A tryptophan on a β-strand lay in the middle of the site on the target, a bacterial DUF35 domain-containing protein. Its partner was a 79-residue minibinder.

Target sequence: MSGDHGFRADPPTLLGSRDPATGQVYFPPRTLSADGALTRCEEVELSREGILHTWTQMGGRFYGQVDLPEKVRIQCVLAPGVPEIGAVYRLEAAAADDGAAGWRFARA

Starting binder sequence: MYRIFRAQTREGEGYMIMPASFPPGNPPPNALSEAVSLEEAKRIVRSLSAGYEVRIEKASETEDGRPFYVAKVRKKRLQ

This is the structural model for those sequences.
């Protein structure tokens, strides 16, 4: 399991990219900005907590989009339990399986 | 390929648009529709929400760069 693809365990941390010219933050990490300027991005550690904006249920799992303070919205698996929009969700490590990436967000 | 799901959003009911490769493994049973392109997925969401205002926002991407979206619907018509 590699943390070099945008997740680092111990402590659980998502790694994104920031365009220094605009302040735009991306996840997963990128070498170059996604706009037409193609600016070289800097690696940044993202906040571990954010606010749940959106969720859906698929196949017995909850999936969500969590807004982090860095103005990036993270698509993620959510821990079990009916999601609560507007609540604080915290990144945690999770067992990798079909449909999981080794991490998820859980109600803080 | 993209799939469209009903979703709960901070601004009310809406839709989530996902690459069909997500999640890997068994296909989920509850997709409202599939689309061959992102533009088709957006058209389907707007058609499902005819008569309402729809705002589509990008979220993060898969590692191979295919985006996730949320479609937020104001004054969704209930029949």
């Amino acid at each position: 399991m590699s943390g070099d693809h945008g997740f680092r365990a111990d402590p659980p941390t998502l790694l994104g990219s920031r365009d220094p010219a605009t302040g735009q933050v991306y996840f997963p990490p990128r070498t170059l900005s996604a706009d037409g300027a193609l600016t070289r991005c800097e690696e940044v550690e993202l906040s571990r907590e954010g606010i749940l904006h959106t969720w859906t249920q698929m196949g017995g799992r909850f999936y969500g989009q969590v807004d982090l303070p860095e103005k990036v919205r993270i698509q993620c698996v959510l821990a079990p339990g009916v999601p609560e929009i507007g609540a604080v969700y915290r990144l945690e490590a999770a067992a990798a399986d079909d449909g999981a990436a080794g991490w998820r967000f859980a109600r803080a | 390929m993209y799939r469209i799901f009903r979703a709960q959003t901070r601004e009310g009911e809406g839709y989530m648009i996902m690459p069909a490769s997500f999640p890997p493994g068994n296909p989920p049973p509850n997709a409202l529709s599939e689309a061959v392109s992102l533009e088709e997925a957006k058209r389907i969401v707007r058609s499902l929400s005819a008569g309402y205002e729809v705002r589509i926002e990008k979220a993060s991407e898969t590692e191979d760069g295919r985006p996730f979206y949320v479609a937020k619907v104001r004054k969704k018509r209930l029949q």

Binder Gln8 rested against this tryptophan, Trp55, and paired with its backbone, while binder Arg10 paired with target His53. On another binder strand, Ser60 made a backbone hydrogen bond with target Arg73. All structures, and all verdicts on whether binding rose or fell, came from computation rather than measurement.

## Trial 1: Arg3→Tyr + Thr62→Asp

Binder Arg3, on the first strand, had no lasting contact with the target, and Thr62, on the fourth, only grazed target Pro28. When Arg3→Tyr + Thr62→Asp was introduced, predicted binding improved, and the variant became the working design.

Neither new side chain gained a contact. However, binder Glu61 now paired with the backbone of target Phe27 and formed a salt bridge with target Arg30, while binder Met16, Phe22 and Pro23 lost their packing against target Thr54, Tyr63 and Met58, respectively. The benefit may have come through Glu61, but neither substitution could be credited alone.

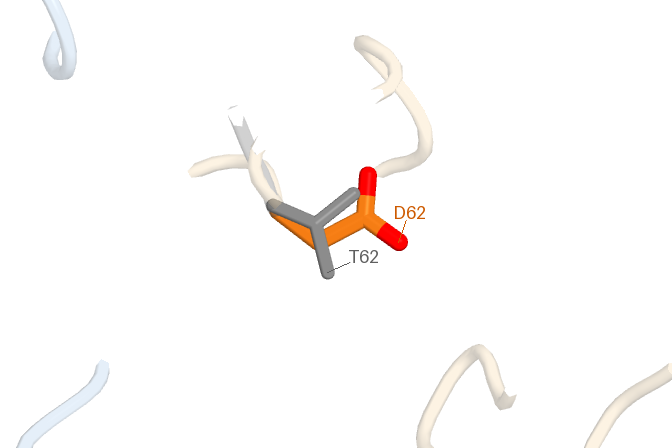
Thr62→Asp is shown with the old side chain gray and the new one orange; target residues, blue in other close-ups, are too distant to be drawn. Dashes in these pictures mark polar contacts in a single prediction; the discussion ignores those that don't recur across predictions.

## Trial 2: Asn30→Arg

Asn30, in a binder loop, hydrogen-bonded to the backbone of target Gly59. The Asn30→Arg variant was predicted to bind far more weakly than the working design and was set aside. Arg30 found no steady partner, probably because its long side chain could not reproduce the close approach of a short amide.

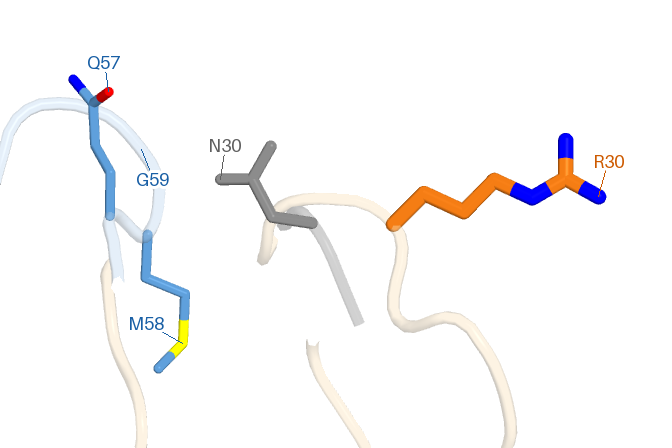
Asn30→Arg is shown beside target Gln57, Met58 and Gly59.

## Trial 3: Ala59→Leu + Tyr69→Trp

Binder Ala59, on the fourth strand, nestled against target Gln65 and Arg73, and Tyr69, on the fifth, hydrogen-bonded through its backbone to the same glutamine. Against the target, the Ala59→Leu + Tyr69→Trp form performed far worse in the prediction than the working design and was dropped. It could not be placed reliably on the target. Both substitutions added bulk, so either might have caused crowding.

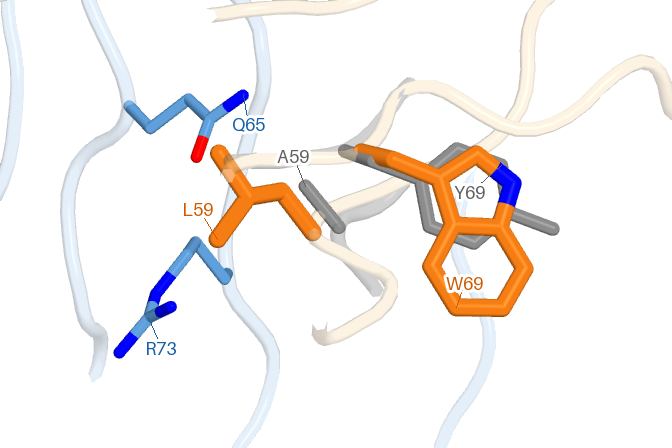
Ala59→Leu + Tyr69→Trp is laid onto the earlier design's pose, with target Gln65 and Arg73.

## Trial 4: Ala59→Leu

This trial altered only the binder alanine facing target Gln65 and Arg73. For Ala59→Leu, binding was expected to fall steeply, and alanine was kept. Again no dependable complex emerged. Leucine was thus sufficient for a large loss, plausibly because the space accommodated little more than a methyl group. The effect of Tyr69→Trp alone remained unknown.

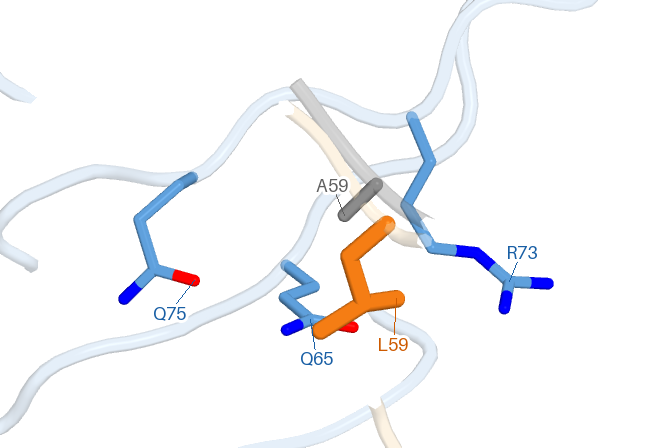
Ala59→Leu is superimposed on the earlier design's pose, with target Gln65, Arg73 and Gln75.

## Trial 5: Phe5→Tyr + Phe68→Tyr

Binder Phe5, on the first strand, lay against target Thr56 and Met58, and Phe68, on the fifth, against target Gln75. With Phe5→Tyr + Phe68→Tyr in the binder, computed binding weakened greatly, and both phenylalanines stayed. The variant's position on the target was uncertain. A hydroxyl is costly to bury without a hydrogen-bond partner, which may have mattered at either ring or both.

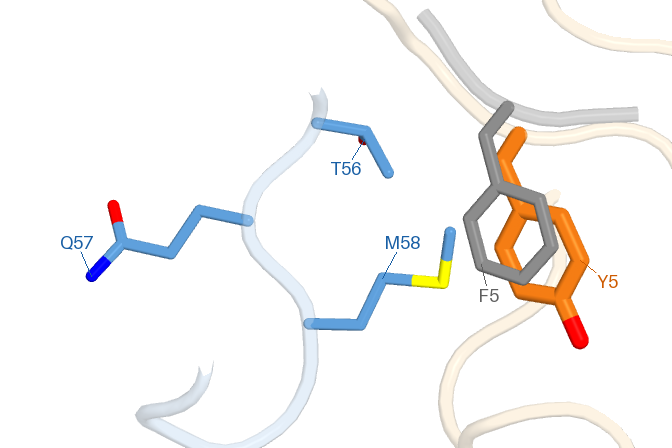
Phe5→Tyr is shown with target Thr56, Gln57 and Met58.

## Trial 6: Phe68→Ile

Here the binder ring resting on target Gln75 gave way to a branched aliphatic group. The Phe68→Ile variant showed much weaker predicted binding than the working design and was discarded. No convincing bound arrangement was found. Isoleucine is hydrophobic and suits strands, so the loss suggested a need for phenylalanine's reach or flat face.

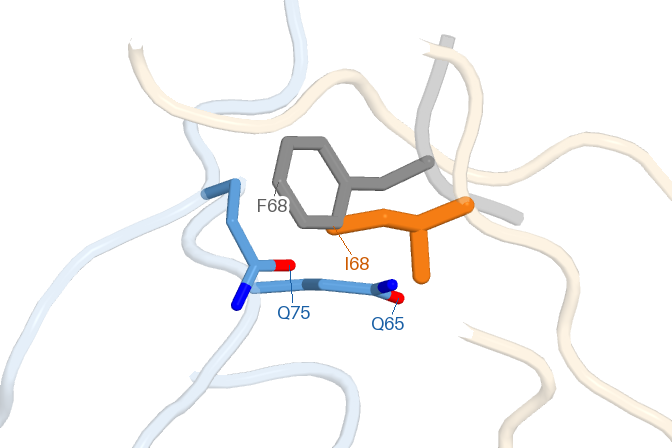
Phe68→Ile appears beside target Gln65 and Gln75.

## Trial 7: Met16→Gln

Met16, on the binder's second strand, fitted against target Trp55, Thr56 and Gln65. The Met16→Gln form was computed to perform far worse than the working design, so methionine remained. The complex was poorly defined. Glutamine is about as long as methionine, but its amide probably paid a penalty for leaving water to enter this packed spot.

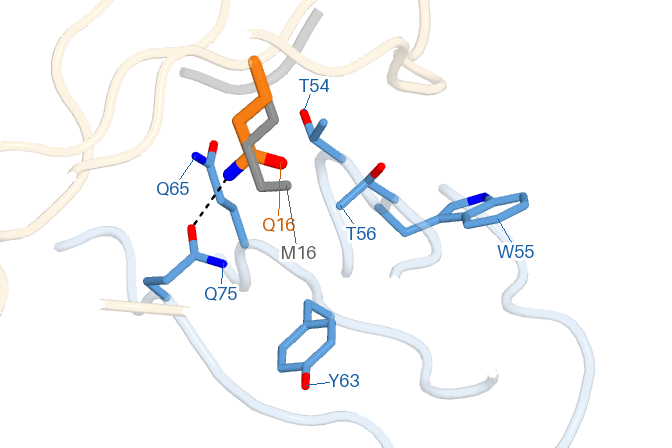
Met16→Gln is shown among target residues including Trp55, Thr56 and Gln65.

## Trial 8: Ala59→Glu

This substitution put an acid where the binder's alanine met target Gln65 and Arg73. For Ala59→Glu, the model expected a large drop in binding, and the working design stood. No trustworthy placement resulted. Although glutamate can pair with arginine, it fared as leucine had, suggesting that limited room mattered more here than charge.

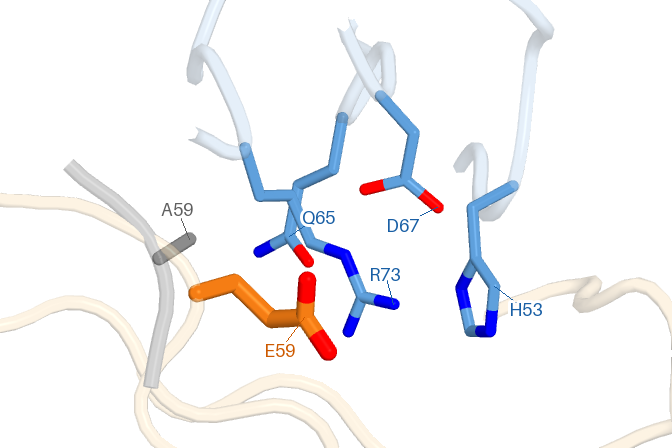
Ala59→Glu is laid onto the earlier design's pose, with target His53, Gln65, Asp67 and Arg73.

## Trial 9: Ala7→Tyr

Ala7, on the binder's first strand, lightly brushed target Thr54, Trp55 and Thr56. When Ala7→Tyr was introduced, modelled binding weakened sharply, and the substitution was rejected. The binder no longer took up a clear position. Since its neighbouring residues Arg6 and Gln8 had hydrogen-bonded to this target strand, a large ring may have wedged the strands apart.

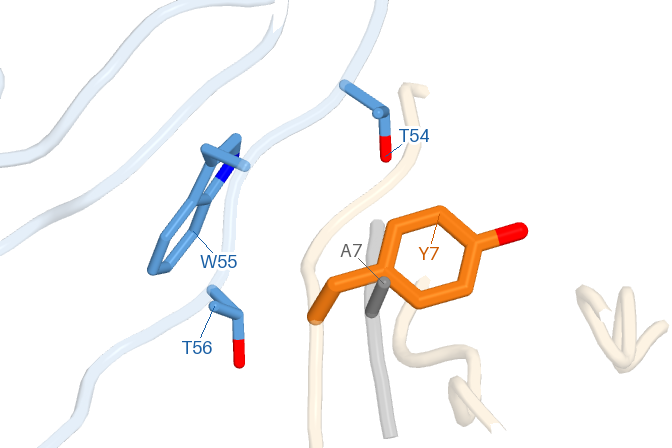
Ala7→Tyr is shown against target Thr54, Trp55 and Thr56.

## Trial 10: Ala50→Pro

Ala50 sat in a binder loop, without persistent contact with the target. The Ala50→Pro variant was predicted to bind more strongly than the working design and replaced it. Pro50 made no steady contact either, so the contacts did not explain the gain. Proline restricts backbone motion and may have steadied the loop.

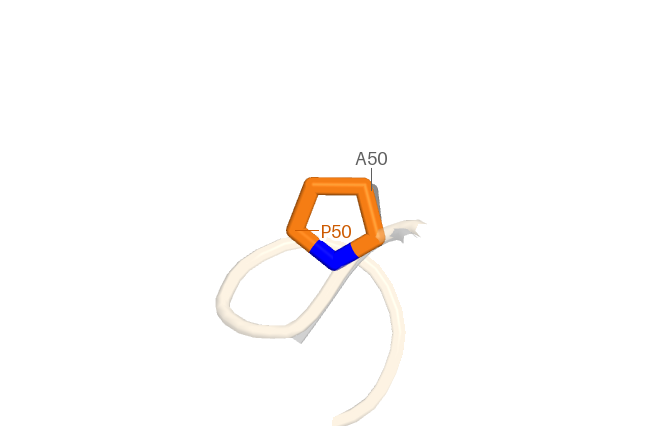
Ala50→Pro is shown with no target residue near enough to be drawn.

## Trial 11: Ala7→Glu + Glu57→Lys

Binder Ala7 skimmed target Thr54, Trp55 and Thr56, while Glu57, on the fourth strand, formed a salt bridge with target Arg73. Against the target, the Ala7→Glu + Glu57→Lys form was predicted to do far worse than the working design and went no further. Its binding geometry was unresolved. Repulsion between lysine and the target arginine, or a charge squeezed between the strands, could each have been responsible.

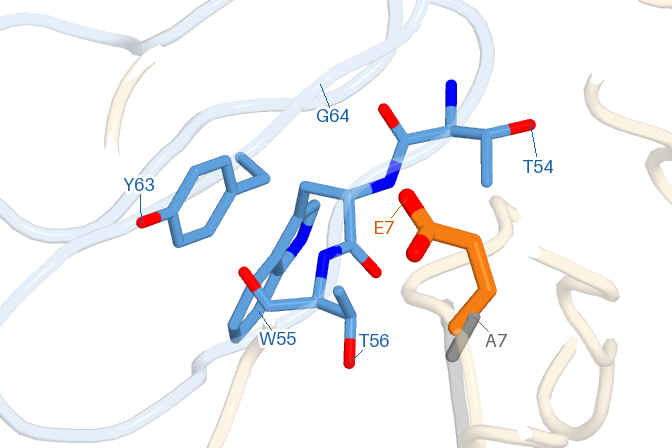
Ala7→Glu is overlaid on the earlier design's pose, with target Thr54, Trp55, Thr56, Tyr63 and Gly64.

## Trial 12: Glu61→Gln

Binder Glu61, on the fourth strand, held a backbone hydrogen bond with target Phe27 and a salt bridge with target Arg30. For Glu61→Gln, binding was expected to fall heavily, and glutamate was retained. The variant yielded no reliable complex. Because glutamine keeps roughly the same shape but lacks the charge, the salt bridge was probably important.

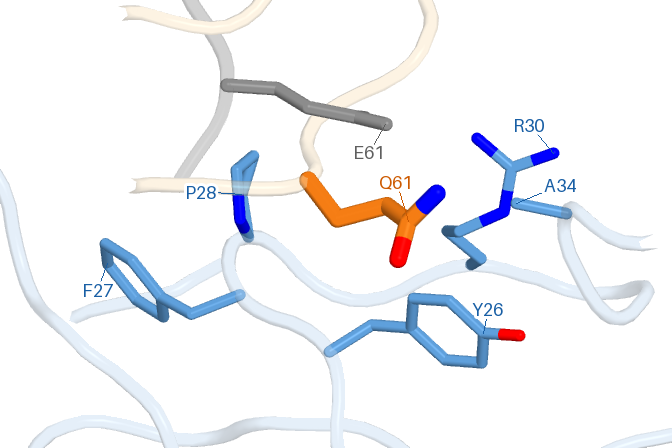
Glu61→Gln is laid onto the earlier design's pose, near target residues including Phe27, Pro28 and Arg30.

## Trial 13: Glu57→Gln

The same exchange was made at binder Glu57, the salt-bridge partner of target Arg73. With Glu57→Gln in place, predicted binding weakened, and the working design was unchanged.

Gln57 still hydrogen-bonded to the arginine. Elsewhere, binder Glu11 gained a hydrogen bond to target His53, and binder Lys72 now lay close to the similarly charged target Arg73. A neutral hydrogen bond apparently replaced only part of what the charge pair had supplied.

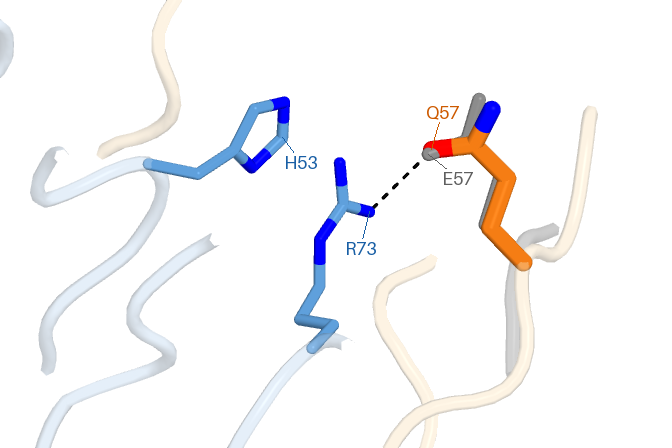
Glu57→Gln is shown with target His53 and Arg73.

## Trial 14: Glu57→Asn

A shorter amide next replaced the binder glutamate paired with target Arg73. The Glu57→Asn variant showed far weaker computed binding than the working design and was not kept. It could not be positioned with confidence. Comparison with glutamine suggested that asparagine lacked both the charge and the reach to engage the arginine.

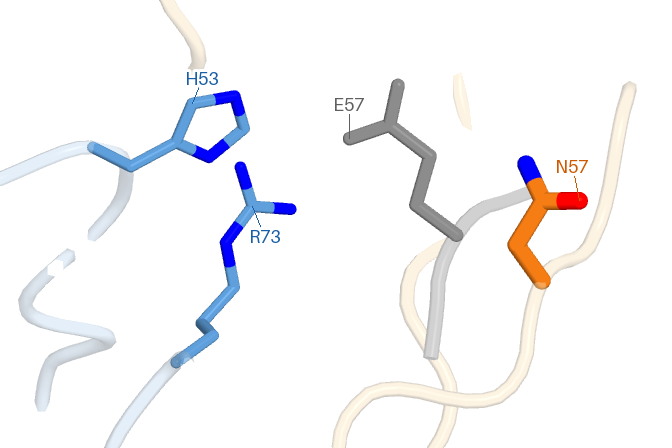
Glu57→Asn appears beside target His53 and Arg73.

## Trial 15: Met16→Leu

In the working design, binder Met16 now touched target Thr54 as well as Trp55, Thr56 and Gln65. The Met16→Leu form performed far worse in the prediction, and methionine again stayed. No well-defined complex formed. With glutamine and leucine both disfavored, the site seemed to need a side chain that was at once nonpolar, long and unbranched.

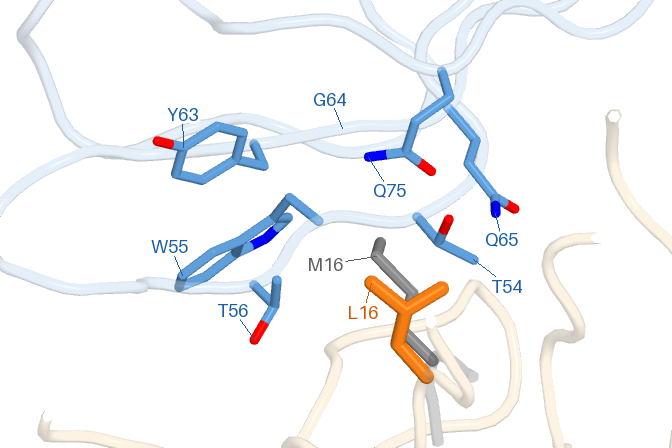
Met16→Leu is shown among target residues including Thr54, Trp55, Thr56 and Gln65.

## Trial 16: Lys72→Leu

Lys72, on the binder's fifth strand, by this stage made only glancing contact with target His53. For Lys72→Leu, the model expected binding to rise, and the substitution joined the working design.

Leu72 touched the histidine just as lightly, while binder Thr9 gained packing against target Thr54. Removing a positive charge near target Arg73 may have helped, as may leucine's better fit to a strand, but its own contacts did not establish the cause.

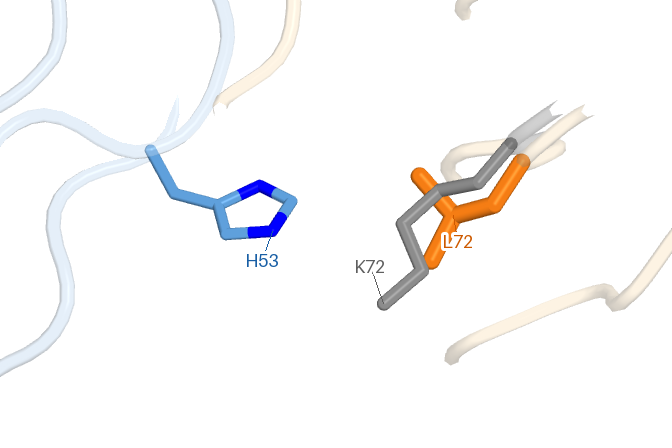
Lys72→Leu is shown next to target His53.

## The resulting design

The best design overall carried Arg3→Tyr + Ala50→Pro + Thr62→Asp + Lys72→Leu. It was predicted to bind far better than the starting design, and its interface was modelled with confidence.

Final binder sequence: MYYIFRAQTREGEGYMIMPASFPPGNPPPNALSEAVSLEEAKRIVRSLSPGYEVRIEKASEDEDGRPFYVALVRKKRLQ

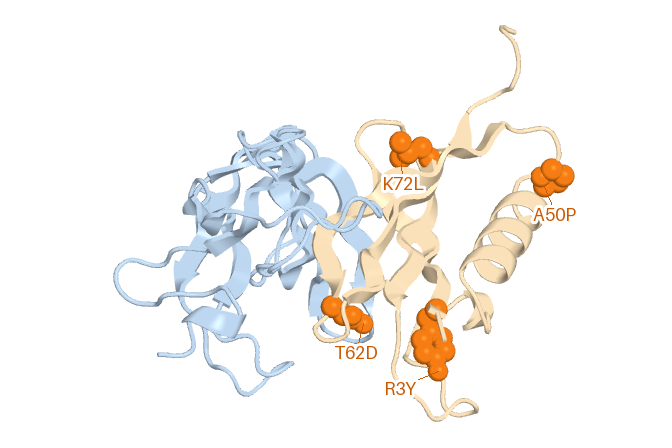
The whole final complex is shown with the target pale blue, the binder pale orange and the side chains that differ from the start as orange spheres.

The predictions favored a binder held by backbone pairing: Gln8 and Arg10 with target Trp55 and His53, and Ser60 and Glu61 with target Arg73 and Phe27. Within this frame, they preferred small side chains at binder positions 7 and 59, a flexible methionine at 16, phenylalanine at 68 against target Gln75, and asparagine at 30 for the backbone of target Gly59. Binder Phe5 covered target Thr56 and Met58, although it was never varied alone. Glutamates at binder positions 57 and 61 supplied negative charges for target Arg73 and Arg30.

The changes to avoid were adding bulk at the close-set alanines, neutralizing either glutamate, and altering the shape or polarity of well-packed side chains. Every predicted gain came from positions with little or no direct contact, so the favored course was to preserve the central contacts and vary the residues around them.